# Tuning a minibinder against a Pseudonocardia DUF3223 protein

The target was a DUF3223 domain-containing protein from Pseudonocardia.

Target sequence: MSAMAKYQLGSHTYSSKSAVQAEFRGILNGAAVDVPLSASDAGMIELLLRDGYHPEGAEKIGPGIADVVVRFNAYGTRGFWLRRVDGTEVDFSYLVALNGAPSIEHGVRLALREEINDQIVGFFDTQAADLAGGRVVCELCVIVVGGNGVQVDHAAPTFIELASRFADFVGGWDAIGVECVGPTGRRLADRDHARVWWEFHRQTARLRLVHTRCNLSRSRAAHA

Starting minibinder: MSEEEKKEVKEILDVMLSINGMVFEDANDIYHRFKGSDEGKTALGIMEHLDDIKWELEKLYASL

In silico complex, binder last:
């Protein structure tokens, strides 16, 4: 997701996803509970359901929306409720509508990371003496990396670049099957693809140790 | 607050915002995989609370 990308909803253009979320947050928090939204605000809700990314947007609209109200949910936050022309009612999350389902690419990248975790652990092990000896410098801030708050990072090429090259080789993200391994794990379904990916990553990746804090903060590296 | 202190706080906030986004994405995944279950409903609630937290963090960031 680009930090400078605009977000479009129907004919409306927003400077960012945060800007469009702020608009719907404003509608949600400004409404009196159980009072129909204004025609203008209800129109925005219907637009979000039609043109947004909710996987069930059309089902939520159903036979048509008579009005929209705000109600409290079981966990104490406010939510939109659609009262349909046939008398049925359903809630929906505007956050789900703005974000949609996770992409196929996202799931593949998680599996690809799991397939090469042994290489990440192995790299960390090769660095352990230098890390303990204070000889490792974080490339992001140019300060010595201590034993705490350190992680392995992909330098150039980045992990995303490597994953994208692999996906192109296989025929696109859609060509890469992913399956669950136990409750939280993922792996590539095609074990020949997994072997090719593992070997490609082994030959091509450039790994480094950095501060976890520096790796998570983009603006810090820009000012170093 | 000194300019150095403001820079340090902004760095901490950047880390908090990154973590917030990561947890939000995982909660969204749980919601979509298990929607209709109590766990999926809980994940949806988590997403809403993370959005509230994100808003407060961004406000603090902007004030510095």
């Amino acid at each position: 997701m680009s930090a400078m990308a605009k977000y479009q909803l129907g004919s409306h253009t927003y400077s960012s996803k945060s800007a469009v979320q702020a608009e719907f947050r404003g509608i949600l928090n400004g409404a009196a509970v159980d009072v129909p939204l204004s025609a203008s605000d209800a129109g925005m809700i219907e637009l979000l359901l039609r043109d947004g990314y909710h996987p069930e947007g059309a089902e939520k609209i159903g036979p048509g929306i008579a009005d929209v109200v705000v109600r409290f949910n079981a966990y104490g936050t406010r939510g939109f409720w659609l009262r349909r022309v046939d008398g049925t009612e359903v809630d929906f999350s505007y956050l789900v509508a703005l974000n949609g389902a996770p992409s196929i690419e996202h799931g593949v990248r998680l599996a690809l990371r799991e397939e090469i975790n042994d290489q990440i652990v192995g790299f960390f092990d090769t660095q352990a003496a230098d890390l303990a000896g204070g000889r490792v410098v974080c490339e992001l801030c140019v300060i010595v990396v201590g034993g705490n708050g350190v992680q392995v990072d992909h330098a150039a090429p980045t992990f995303i670049e490597l994953a994208s090259r692999f996906a192109d080789f296989v025929g696109g993200w859609d060509a890469i099957g992913v399956e669950c391994v136990g409750p939280t794990g993922r792996r590539l379904a095609d074990r020949d693809h997994a072997r090719v990916w593992w070997e490609f990553h082994r030959q091509t990746a450039r790994l480094r140790l950095v501060h976890t804090r520096c790796n998570l903060s983009r603006s810090r590296a820009a000012h170093a | 607050m000194s300019e150095e202190e403001k820079k340090e706080v902004k760095e901490i906030l950047d880390v908090m915002l990154s973590i917030n986004g990561m947890v939000f994405e995982d909660a969204n995944d749980i919601y979509h995989r298990f929607k209709g279950s109590d766990e999926g409903k809980t994940a949806l609630g988590i997403m809403e609370h993370l959005d509230d937290i994100k808003w407060e963090l961004e406000k603090l960031y902007a004030s510095l």

All structures here were modeled, so every effect on binding is a prediction, not a measurement.

## 1. Positions 12, 22, 32 and 34

The first step changed the binder's first helix: I to V at position 12, M to F at position 22, H to Y at position 32 and F to W at position 34. Binder I12 and M22 grazed target R213 and L216, respectively, H32 lay against target P55, A101 and P102 and hydrogen-bonded to G100, and F34 had no lasting contact.

The result ranked higher and became the working design. Binder V12 stayed clear, F22 packed against target L216, and Y32 hydrogen-bonded to the backbone of target G100 and A101. Binder W34 rested on target P183 and bonded to its backbone, which phenylalanine's ring cannot do. The aromatics probably helped, though none was tested alone.

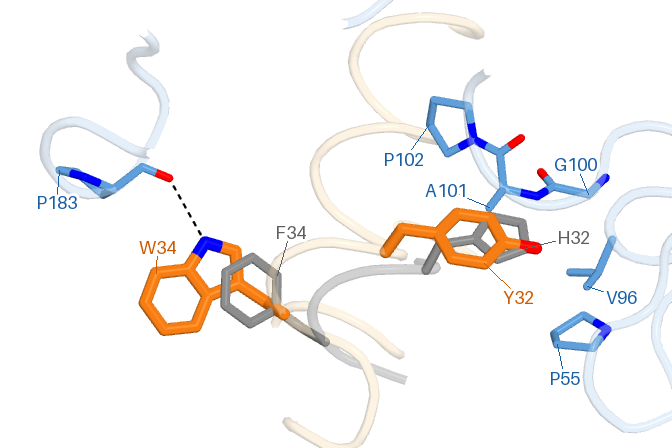
H to Y at position 32 and F to W at position 34 near target G100, A101 and P183, with old side chains gray, new ones orange and target residues blue. In every panel, a dashed line is a polar contact in that particular model; only those that persist from model to model count as bonds in the text.

## 2. Positions 17, 28 and 35

Next came L to W at position 17, N to K at position 28 and K to D at position 35. Binder L17 leaned on target R220, N28 brushed target G100 and P102, and K35 formed a salt bridge with target E56.

This variant ranked far lower and was dropped. It could not be placed reliably on the target, so its contacts were unknown. Putting an acid opposite target E56 was one plausible cause.

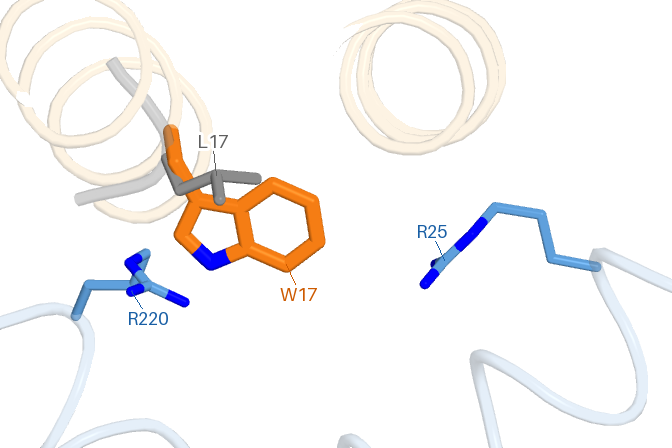
L to W at position 17, with target R25 and R220.

## 3. Positions 48 and 62

In the second helix, the changes were E to H at position 48 and A to S at position 62. Binder E48 hydrogen-bonded to target N73 and T77, while A62 was off the interface.

The pair was predicted to strengthen binding and was carried forward. Binder H48 nestled against target T77, S93, Y94 and L95 and hydrogen-bonded to S93. A polar ring likely suited this partly hydrophobic patch better than a carboxylate, since binder S62 made no lasting contact.

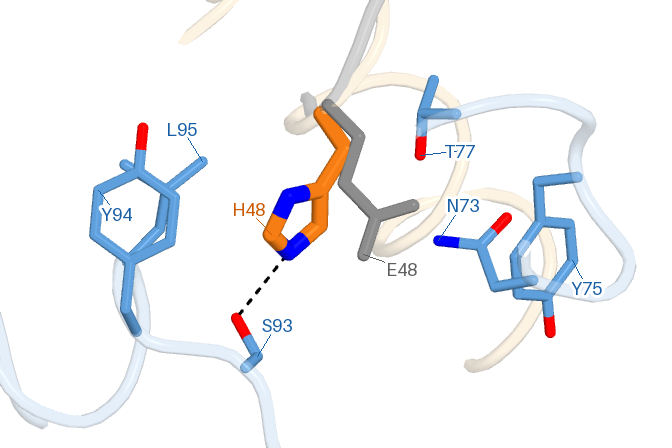
E to H at position 48, with target T77, S93, Y94 and L95.

## 4. Positions 33 and 47

This step combined R to Q at position 33 with M to S at position 47. Binder R33 packed against target C180, P183 and T184 and hydrogen-bonded to the backbone of G182, P183 and G185, despite the like charge of target R186 nearby. Binder M47 skimmed target L95.

Binding was predicted to weaken sharply, and neither change was kept. Binder Q33 lost the bond to target G185 and the packing on P183 and T184, while binder S47 still skimmed target L95. Arginine's reach and hydrogen-bond donors may have fitted this loop especially well, though losing methionine could also have mattered.

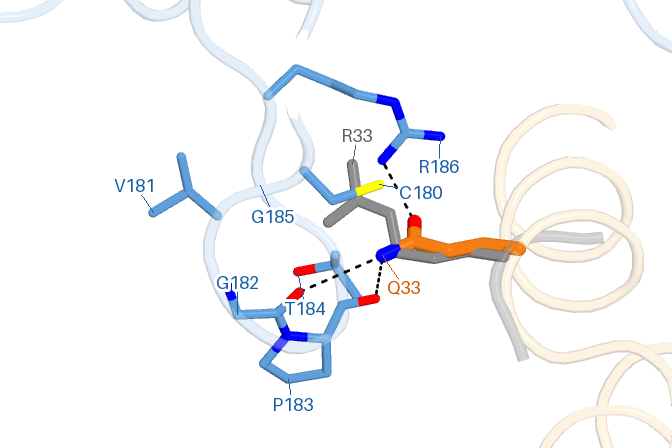
R to Q at position 33, with target C180 through R186.

## 5. Positions 14, 17, 49 and 51

The changes were D to E at position 14, L to F at position 17, H to E at position 49 and D to A at position 51. Binder D14 and L17 met target R220, and H49 touched target T77 and bonded to the Y75 backbone. Binder D51 engaged target R25, Y94 and L95.

The combination ranked lower and was set aside. Binder E14 traded its salt bridge with target R220 for a hydrogen bond to S217, F17 stayed on target R220, and A51 kept only target L95. Binder E49 lost the bond to target Y75, a possible cause, since a carboxylate cannot donate to a backbone carbonyl.

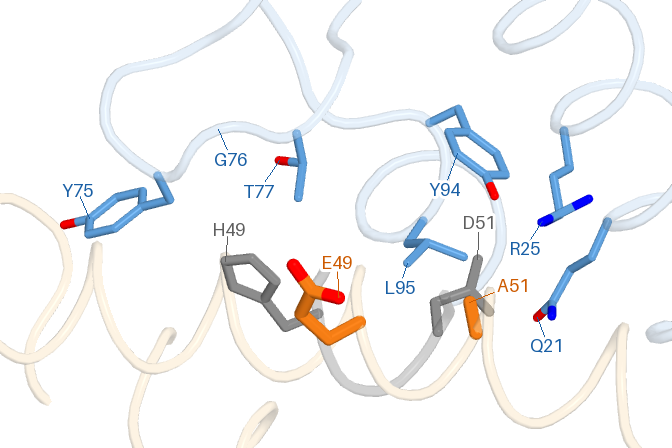
D to A at position 51 and H to E at position 49, with target R25, Y75, T77 and L95.

## 6. Positions 29 and 33

Here D to N at position 29 accompanied R to A at position 33. Binder D29 hydrogen-bonded to target H106 and paired with R186, while binder R33 held the target loop around P183.

Predicted binding weakened, so the working design stood. Binder N29 made only glancing contacts and A33 no lasting ones. Removing the repulsion from target R186 apparently did not repay the lost salt bridge and loop contacts.

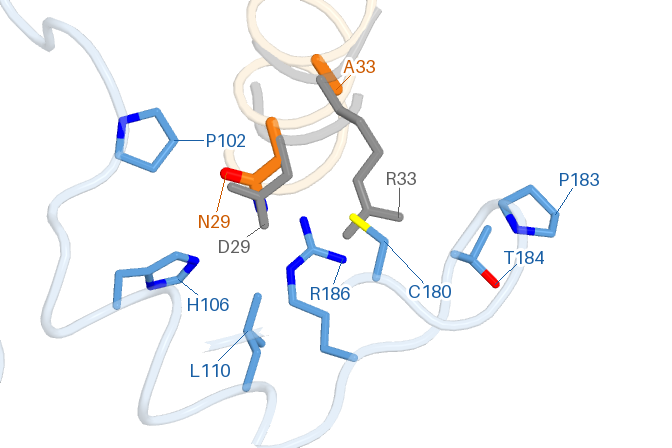
R to A at position 33 and D to N at position 29, with target H106, P183 and R186.

## 7. Position 60

The only change was L to I at position 60, which lay away from the target.

The ranking held roughly level, and leucine stayed. Binder I60 also remained off the interface, as expected for so conservative a swap.

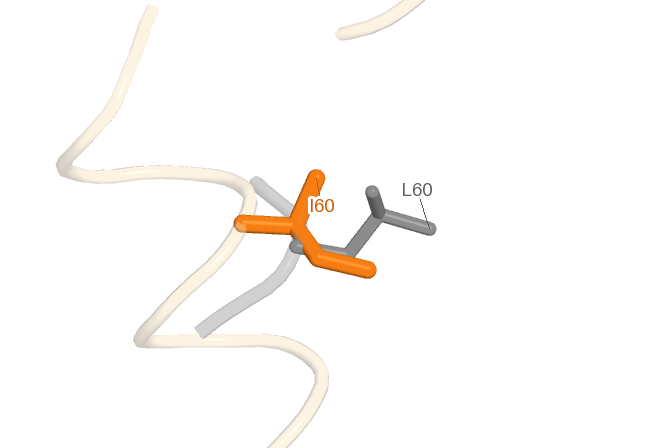
L to I at position 60, with no target residue close enough to draw.

## 8. Positions 15 and 22

This step paired V to L at position 15 with F to E at position 22. Binder V15 sat against target R213 and L216, and binder F22 against target L216.

Predicted binding was essentially unchanged, and the pair was not adopted. Binder L15 kept valine's partners, while E22 hardly reached target L216. The ring may have been dispensable, or leucine may have compensated.

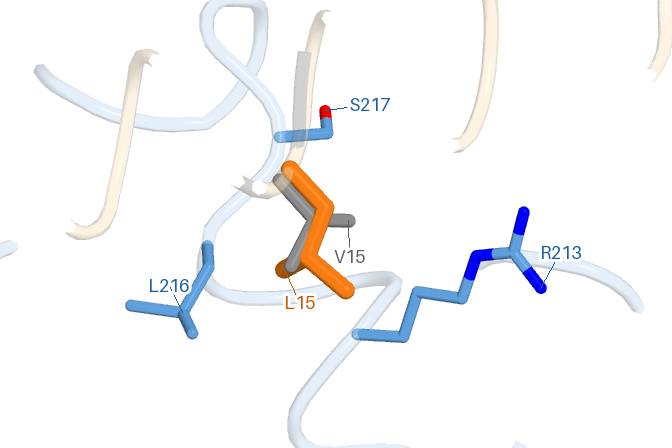
V to L at position 15, with target R213, L216 and S217.

## 9. Positions 17 and 25

The changes were L to M at position 17 and E to F at position 25. Binder L17 rested on target R220, and binder E25 grazed target H106.

The variant ranked alongside the working design without replacing it. Binder M17 preserved the contact and F25 packed against target H106, but binder D29 lost its bond to that histidine, perhaps cancelling any gain.

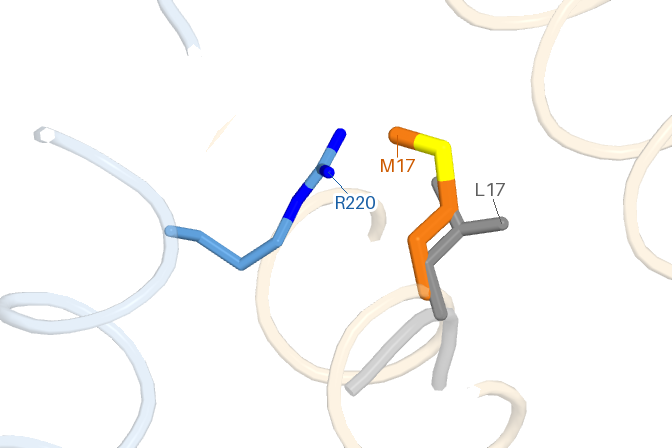
L to M at position 17, with target R220.

## 10. Positions 14, 32 and 45

Next were D to N at position 14, Y to W at position 32 and G to A at position 45. Binder D14 paired with target R220, Y32 covered target G100 through P102, and G45 lightly touched target Y75.

Together they were predicted to strengthen binding and entered the working design. Binder N14 hydrogen-bonded to target R220, A45 packed against target Y75, and W32 extended to target P55 and V96 while giving up the bond to A101. Broader nonpolar contact and alanine's preference for helices could both have contributed.

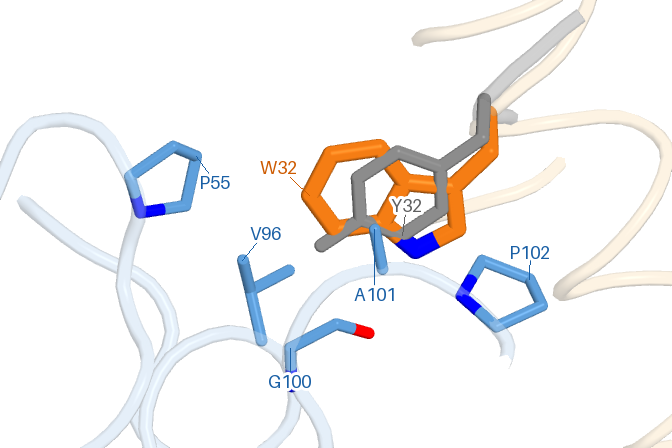
Y to W at position 32, with target P55, V96 and G100 through P102.

## 11. Positions 19, 33 and 42

This step made I to L at position 19, R to T at position 33 and T to I at position 42. Binder I19 lay on target L216, R33 bonded to the target's P183 loop, and T42 brushed target Y75.

The design ranked lower and was discarded. Binder L19 stayed on target L216 and I42 packed against target Y75. Binder T33 lost the loop contacts, and D29 its salt bridge to target R186. Shortening position 33 was again the likeliest cause.

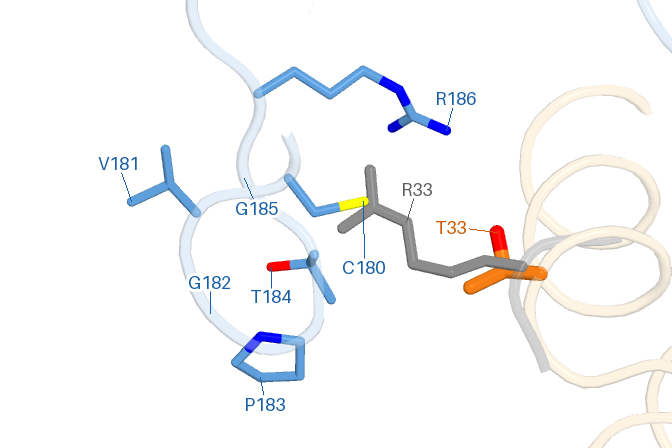
R to T at position 33, with target C180 through R186.

## 12. Positions 42 and 49

T to I at position 42 returned, now with H to R at position 49. Binder T42 only grazed target Y75, while binder H49 bonded to that residue's backbone and touched target T77.

Stronger binding was predicted, and both changes were kept. Binder R49 preserved histidine's contacts, and I42 packed against target Y75. Hydrophobic cover for the tyrosine was a plausible benefit, though the two effects were not separated.

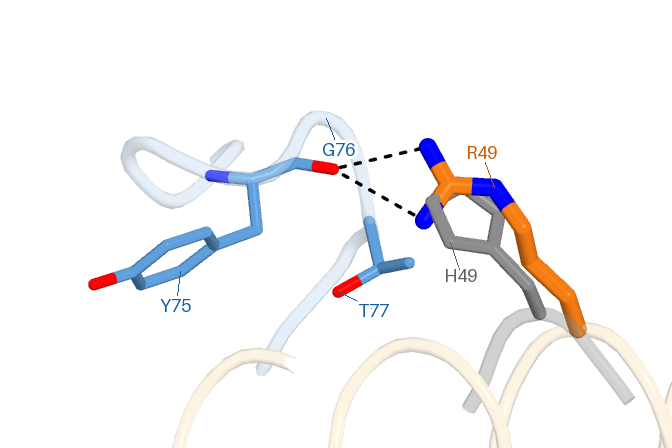
H to R at position 49, with target Y75, G76 and T77.

## 13. Positions 14, 17 and 44

The changes were N to Q at position 14, L to M at position 17 and L to D at position 44. Binder N14 and L17 now only skimmed the target around R220, whereas binder L44 packed against target S93.

The ranking fell steeply, and the working design remained. Binder Q14 lost contact and M17 stayed marginal. Binder D44 hydrogen-bonded to target S93, but H48 lost its own bond there, and binder D51 lost its salt bridge to target R25. Burying a charge in place of leucine probably disturbed this patch.

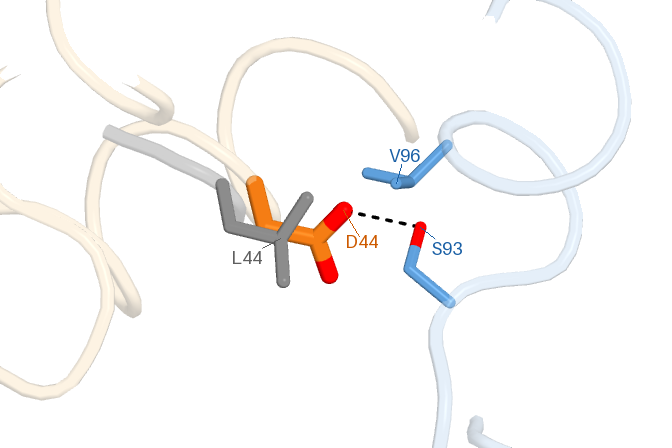
L to D at position 44, with target S93 and V96.

## 14. Positions 34 and 55

This step tried W to L at position 34 and W to T at position 55. Binder W34 packed against and bonded to target P183, and binder W55 lay on target R25.

The changes were predicted to weaken binding greatly and were rejected. Binder L34 had no lasting contact, while T55 still touched target R25 and added a hydrogen bond. That pointed toward position 34, although losing an aromatic face against the arginine may also have hurt.

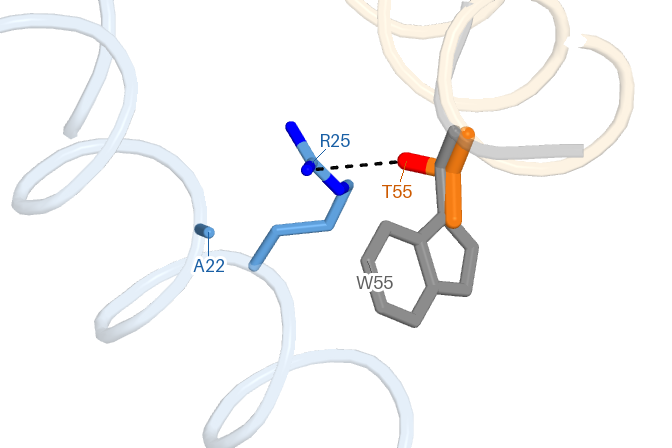
W to T at position 55, with target A22 and R25.

## 15. Positions 17 and 28

Next came L to K at position 17 and N to D at position 28. Binder L17 and N28 only brushed target R220 and P102, respectively.

The ranking hardly moved, and neither was retained. Binder K17 drifted out of contact and D28 stayed peripheral, suggesting that these edge positions tolerated such charges.

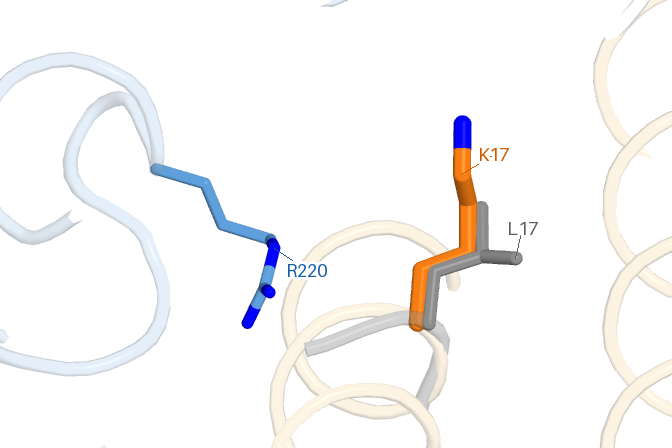
L to K at position 17, with target R220.

## 16. Position 51

D to A at position 51 was now tried alone. Binder D51 formed a salt bridge with target R25, hydrogen-bonded to Q21 and Y94, and touched L95.

Alanine ranked higher and joined the working design. It kept only the packing on target L95, while binder H48 regained target T77. The aspartate's bonds may not have repaid the cost of stripping water from a charge beside leucine. The decline in step 5 therefore probably came from the accompanying changes.

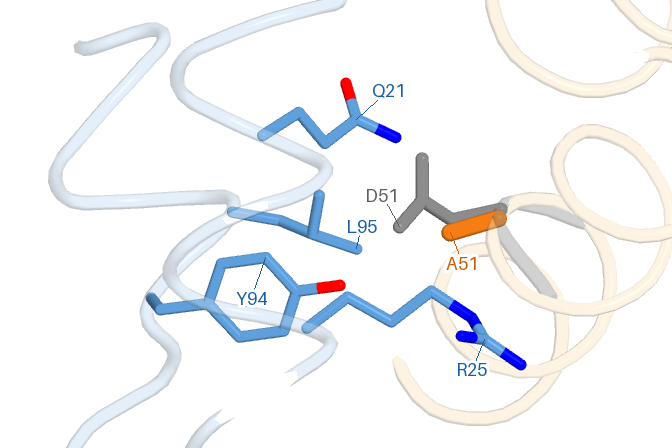
D to A at position 51, with target Q21, R25, Y94 and L95.

## 17. Positions 11 and 15

The changes were E to R at position 11 and V to A at position 15. Binder E11 grazed target S217, and binder V15 packed against target R213, L216 and S217.

Predicted binding stayed about the same, so neither was adopted. Binder R11 remained marginal, and A15 kept only target L216, which may have been the contact that mattered.

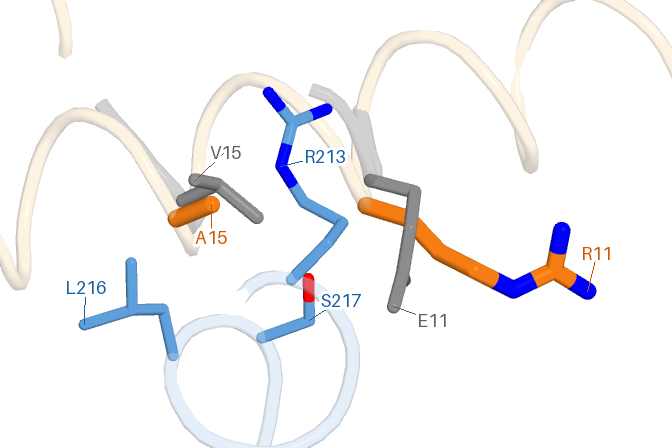
V to A at position 15 and E to R at position 11, with target R213, L216 and S217.

## What this target wants from a binder

The best design came from step 16 and carried the changes from steps 1, 3, 10 and 12 as well. It ranked far higher than the start, with a confidently modeled interface.

Final minibinder: MSEEEKKEVKEVLNVMLSINGFVFEDANDIYWRWKGSDEGKIALAIMHRLADIKWELEKLYSSL

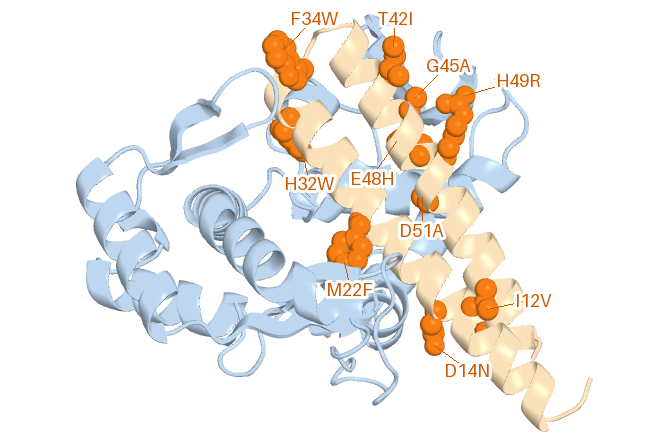
The final complex, with the target pale blue, the binder pale orange and side chains that differ from the start as orange spheres.

On the binder's first helix, the predictions favored tryptophan at position 32, spanning target P55, V96 and P102, and arginine and tryptophan at positions 33 and 34, bonding to the backbone of the target's P183 loop. The acid at binder position 29 paired with target R186, and the loop lysine at position 35 with target E56. Binder positions 15, 19 and 22 covered target L216 but tolerated some variation.

On the second helix, the predictions favored nonpolar side chains at positions 42 and 45 near target Y75, leucine at 44 and histidine at 48 against target S93, and a hydrogen-bond donor such as arginine at 49. Alanine suited binder position 51 beside target L95, with binder D52 and W55 engaging target R25.

The predictions argued against shortening binder position 33, replacing the tryptophans at 34 and 55 together, and placing acids at 35, 44, 48, 49 or 51. Of these warnings, only the one at position 51 rested on a change tested alone.